# Side-chain requirements for a minibinder against a HEAT repeat protein

A binder at this site must cover exposed hydrophobic side chains while accommodating the carboxylates and basic groups among them, whose burial is costly without polar partners. The target is a HEAT repeat domain-containing protein from Streptomycetaceae, and the binder has 93 residues. All structures and binding effects described here, however plausible, are computed rather than measured.

Target sequence: MEYLDLMQYEYRKFPIPMHSIGWLGSKFGLQGSEERDLTVRDVRRLRDASWRLGSVTLGVHECDFCPPGSRFEGNGEYRYYCRSGKVYAAPMMILHYVERHNYHPPVEFLKGMDEIGQLEWDWRAERLLEVLLDASEDIDFRCEAVIDLVNWKDPRVLNALMRSVEDEELVDIAGDEIGRSLGAFMSCGLVGNLSEGPLPEIVKFGIDQTFSQ

Starting binder: MFSISELVEIAADLAERMINGDSRENGNGRDRTGLQAYQLLRELKDIKDDLTEEEREESAEELREIAEEEEEKSPNPFFGRRLMDVVEEIEES

Each step mutates the baseline, the best binder so far.

## 1. D31→G + R32→H

This pair of loop mutations presumably makes the binder superior to the starting design, and both are carried forward. Histidine keeps the arginine's packing on target L53 and V56 and replaces its salt bridge to target E177 with a hydrogen bond. It may relieve repulsion from target R52 and R180, while glycine removes an acid near target D176. Neither mutation can be credited alone.

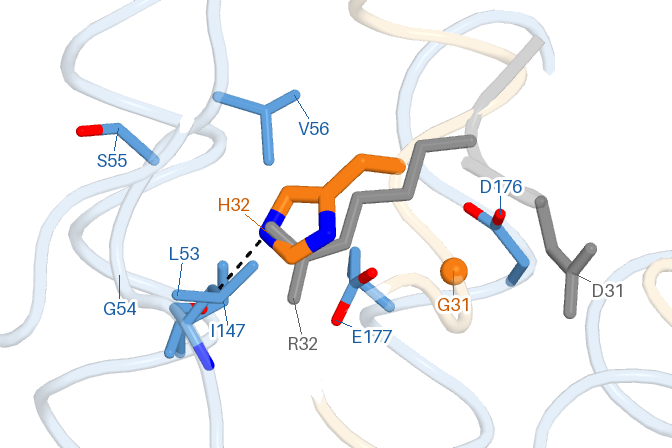
D31→G + R32→H near target L53, V56, D176 and E177, with old side chains gray, new ones orange and target residues blue. Each close-up shows one of several predicted models, with close polar atoms joined by dashes; some don't hold up in repeat predictions, and the text doesn't count them.

## 2. I10→V

Introducing I10→V should make binding no different, so the baseline stands. In helix 1, isoleucine packs against target L58, which valine only grazes. That lost contact appears dispensable.

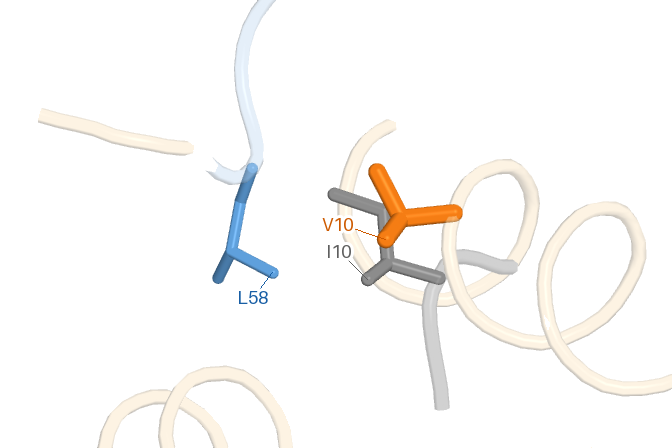
I10→V beside target L58.

## 3. F2→V

F2→V is predicted to hurt binding and is dropped. The phenylalanine near the binder's N-terminus covers target L58 and G59, whereas valine makes no lasting contact, probably for lack of reach.

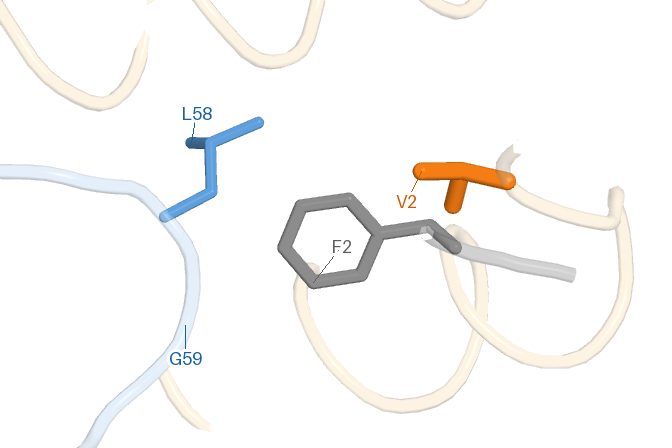
F2→V with target L58 and G59.

## 4. L35→N

Should the binder carry L35→N, its affinity is expected to fall, so leucine stays. This helix 2 residue rests on target D140 and C143 and shares a backbone hydrogen bond with target I173. Asparagine exchanges these for a backbone hydrogen bond to target D176, apparently poor compensation for the lost packing.

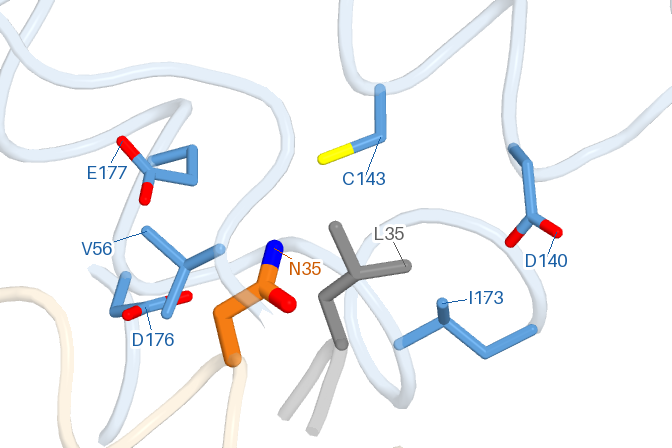
L35→N among target D140, C143, I173 and D176.

## 5. N28→R

N28→R presumably leaves binding on par with the baseline and is not adopted. The loop asparagine's hydrogen bond to target Y78 disappears, and arginine finds no stable partner. New packing of binder H32 on target S55 and binder L35 on target I173 may offset this.

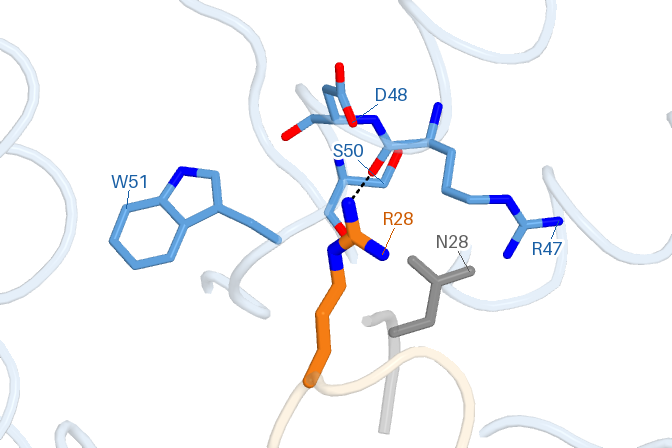
N28→R near target R47, S50 and W51, with the old binder overlaid on the new pose.

## 6. G29→P

Adding G29→P should make binding much tighter, and it enters the baseline. Glycine only brushes target L53, and proline has no persistent contact here, but the binder repositions and its N26 gains a hydrogen bond to the backbone of target S50. Proline restricts backbone rotation, so it may hold the loop in a favorable shape.

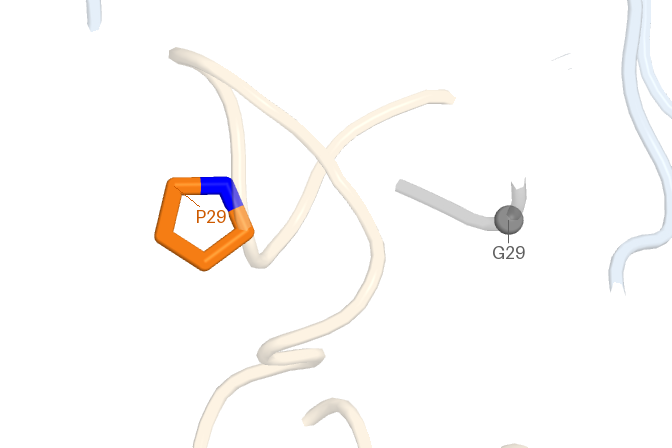
G29→P, with the old binder overlaid on the new pose and no target residue close enough to draw.

## 7. R81→M

R81→M is computed to impair binding and is set aside. Neither residue at this helix 4 position contacts the target consistently, so the contacts leave the result unexplained.

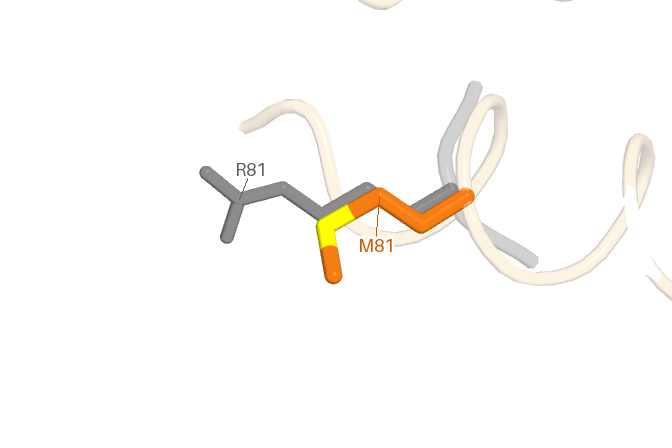
R81→M, with the old binder superimposed on the new pose and no target residue near enough to show.

## 8. I10→Q

With I10→Q, predicted affinity falls sharply, and isoleucine remains. Glutamine scarcely reaches target L58, although binder G34 gains a backbone hydrogen bond to target D176. Valine loses the same packing harmlessly, so the likelier cause is glutamine's polarity or shape disturbing the surroundings of helix 1.

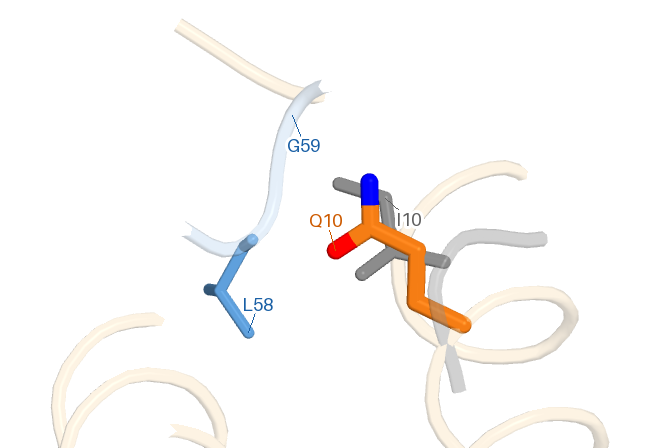
I10→Q beside target L58 and G59.

## 9. R82→K

R82→K presumably yields an inferior binder and is discarded. From helix 4, arginine packs on target D172, forms a salt bridge with it and hydrogen-bonds to its backbone. Lysine hardly meets that residue, and new hydrogen bonds from binder N28 and R30 do not compensate. The guanidinium's reach and multiple donors seem to matter beyond its charge.

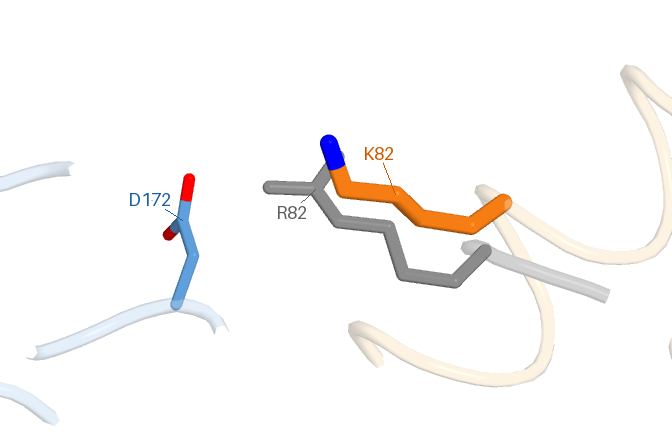
R82→K at target D172, with the old binder overlaid on the new pose.

## 10. R30→F

R30→F should make binding much weaker, so the baseline is unchanged. The loop arginine only skims target F205 and Q209, and phenylalanine has no sustained contact. However, hydrogen bonds from binder N26 to target S50 and from binder T33 to target D176 vanish, suggesting that the ring rearranges the loop.

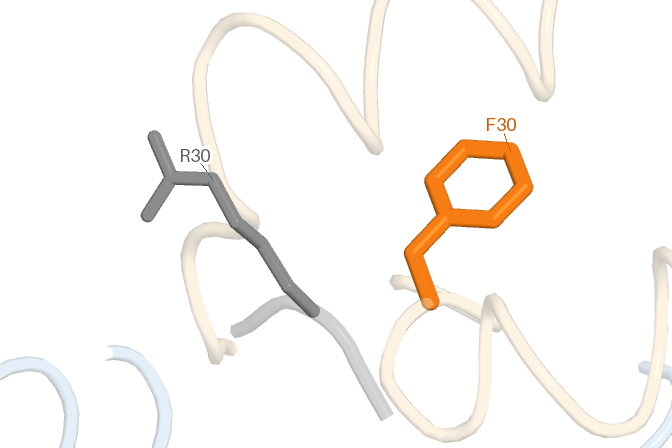
R30→F, with the old binder overlaid on the new pose and no target residue within drawing range.

## 11. R82→Y

R82→Y is predicted to hurt binding severely and is not retained. Neutral tyrosine preserves none of arginine's interactions with target D172. The binder shifts, its F2, N26 and H32 losing contacts with target L58, S50 and E177 respectively, which suggests that the arginine helps orient the whole interface.

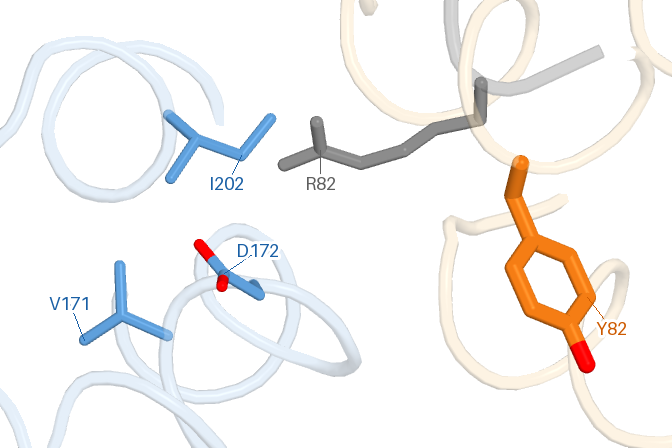
R82→Y near target V171, D172 and I202.

## 12. I10→L

If the binder carries I10→L, its affinity is expected to drop, so isoleucine again stays. Leucine is equally hydrophobic but only grazes target L58. Since valine does likewise without penalty, the β-branched shape common to valine and isoleucine may be what this position needs.

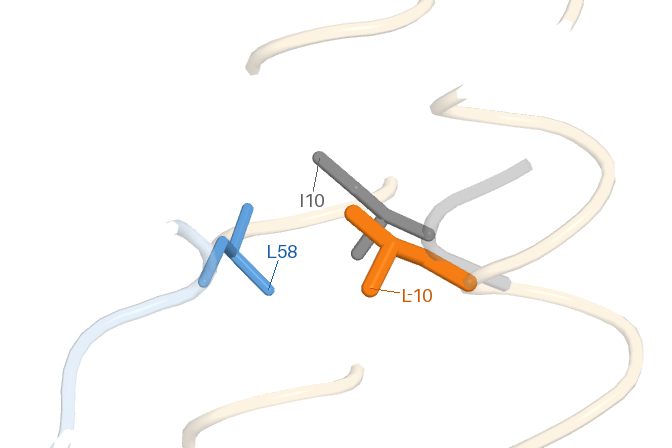
I10→L next to target L58.

## 13. L35→Y

L35→Y presumably makes the binder superior to the baseline, which it replaces. Tyrosine keeps leucine's packing and backbone hydrogen bond with target I173, and also packs against and hydrogen-bonds to target D140. A ring tipped with a hydroxyl plausibly suits this pairing of hydrophobe and acid. Binder D22, T33 and G34 gain contacts with target Q209, F205 and D176 respectively, while binder Y38 leaves target I139.

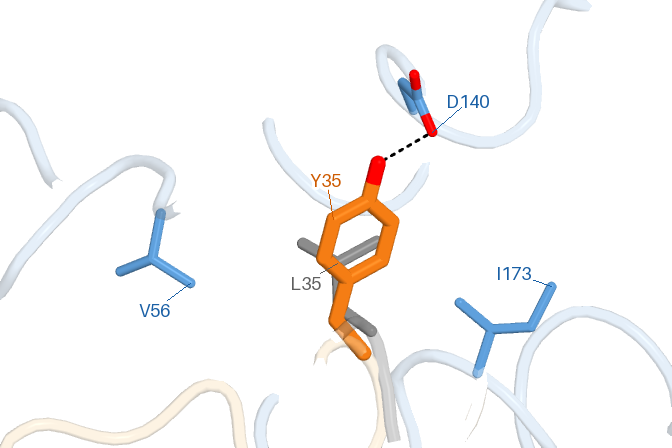
L35→Y with target V56, D140 and I173.

## 14. N28→L + Q36→E

Together, N28→L + Q36→E should weaken binding greatly, and neither is kept. Binder residue 28 moves from target W51 to F72, M93 and H96, and loop residues D22, R24 and E25 of the binder lose contacts. In helix 2, glutamate stays on target V56 but trades glutamine's packing on target L58 and hydrogen bond to the target T57 backbone for a bond to target N75. Either loop displacement or the added charge could be responsible.

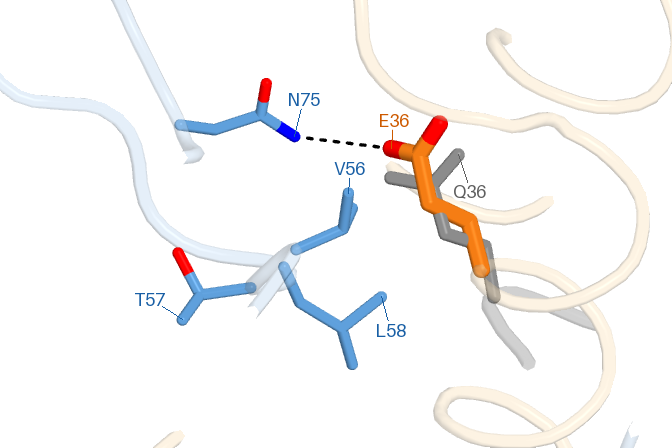
Q36→E among target V56, T57, L58 and N75.

## 15. P29→G

The reversion P29→G is computed to harm binding substantially, so proline remains. In the current baseline, proline packs on target R180 and Q209 and forms a backbone hydrogen bond to the former. Glycine retains none of this, and as the binder shifts, its D22, R24 and E25 lose contacts while helix 2 gains others. This supports a role for loop rigidity.

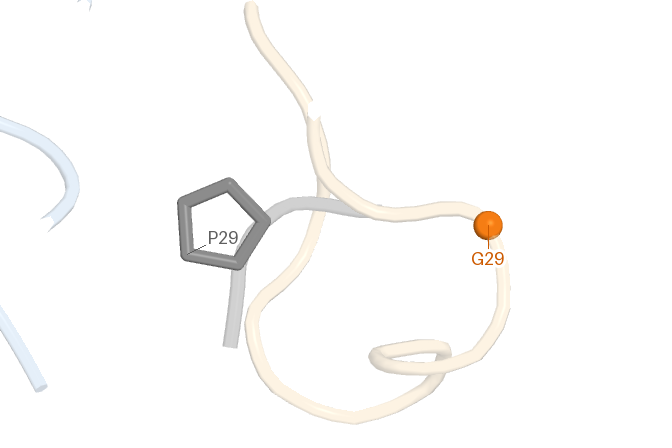
P29→G, with the old binder overlaid on the new pose and no target residue close enough to appear.

## 16. G27→S

Should the binder carry G27→S, its predicted affinity falls steeply, and glycine is retained. Glycine has no regular target contact, and serine merely brushes target E73 and M92. Yet binder R24, E25 and N26 lose their interactions with target S212, M92 and R47 respectively. The loop may need a backbone conformation that only glycine adopts easily.

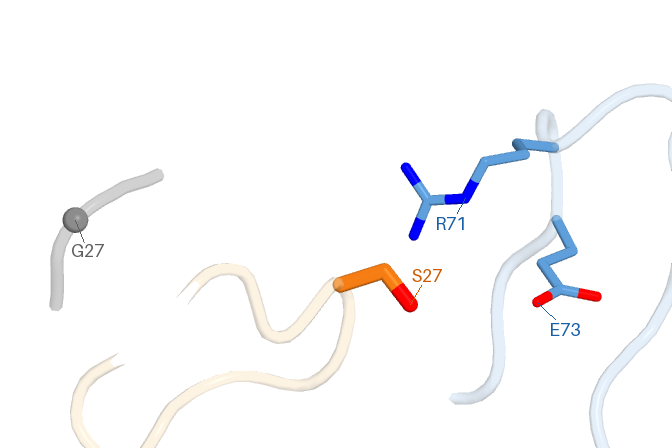
G27→S near target R71 and E73, with the old binder overlaid on the new pose.

## 17. G27→S + T33→L

G27→S + T33→L presumably leaves the binder far inferior to the baseline, and both are dropped. Serine makes no lasting contact, and the same three loop interactions disappear. In helix 2, leucine keeps threonine's packing on target F205 and backbone hydrogen bond to target D176, but loses the hydroxyl's bond to that acid. Because G27→S alone does similar damage, leucine's contribution is uncertain.

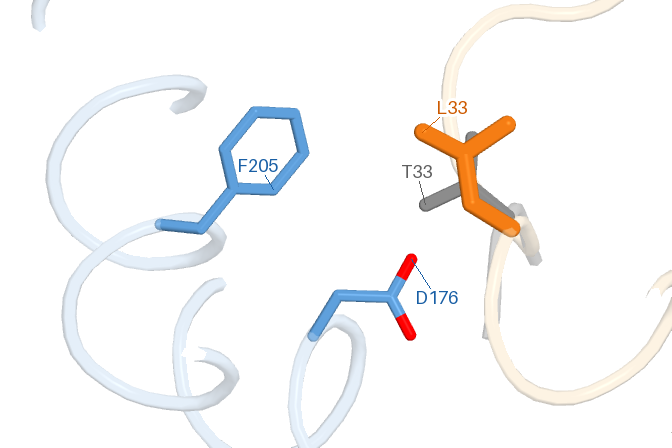
T33→L with target D176 and F205.

## What the target asks of a binder

The best design comes from step 13 and carries G29→P + D31→G + R32→H + L35→Y. It is predicted to bind far better than the start, with a confidently modelled interface.

Final binder: MFSISELVEIAADLAERMINGDSRENGNPRGHTGYQAYQLLRELKDIKDDLTEEEREESAEELREIAEEEEEKSPNPFFGRRLMDVVEEIEES

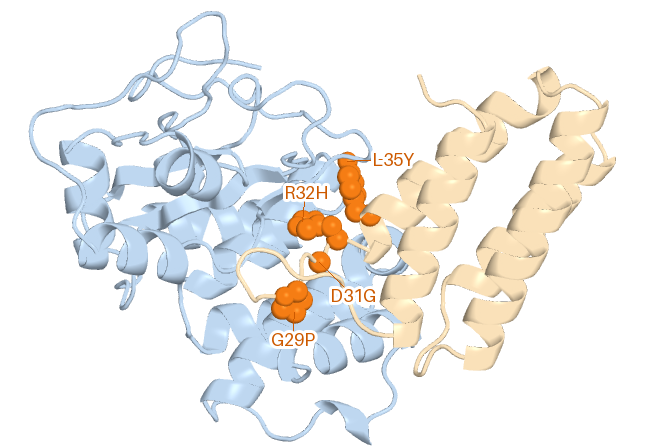
The final complex, with the target pale blue, the binder pale orange and side chains that differ from the start as orange spheres.

The predictions favor a large hydrophobe at binder position 2 over target L58 and G59, tyrosine at 35 spanning target I173 and D140, and arginine at 82 against target D172. They also favor a binder loop with glycine at 27, proline at 29, and G31 paired with H32, the histidine lying along target L53, V56 and E177. Binder position 10 appears to need a β-branched hydrophobe, and binder R30 and R81 are worth keeping despite little direct contact. Binder T33 and Q36 engage target D176 and the V56–L58 stretch respectively, though neither is tested alone.

The predictions disfavor shortening binder F2, a small polar side chain at 35, lysine or tyrosine at 82, and leucine or glutamine at 10. They weigh heavily against serine at 27, glycine at 29 and phenylalanine at 30, probably because these disturb a loop whose shape places many other contacts.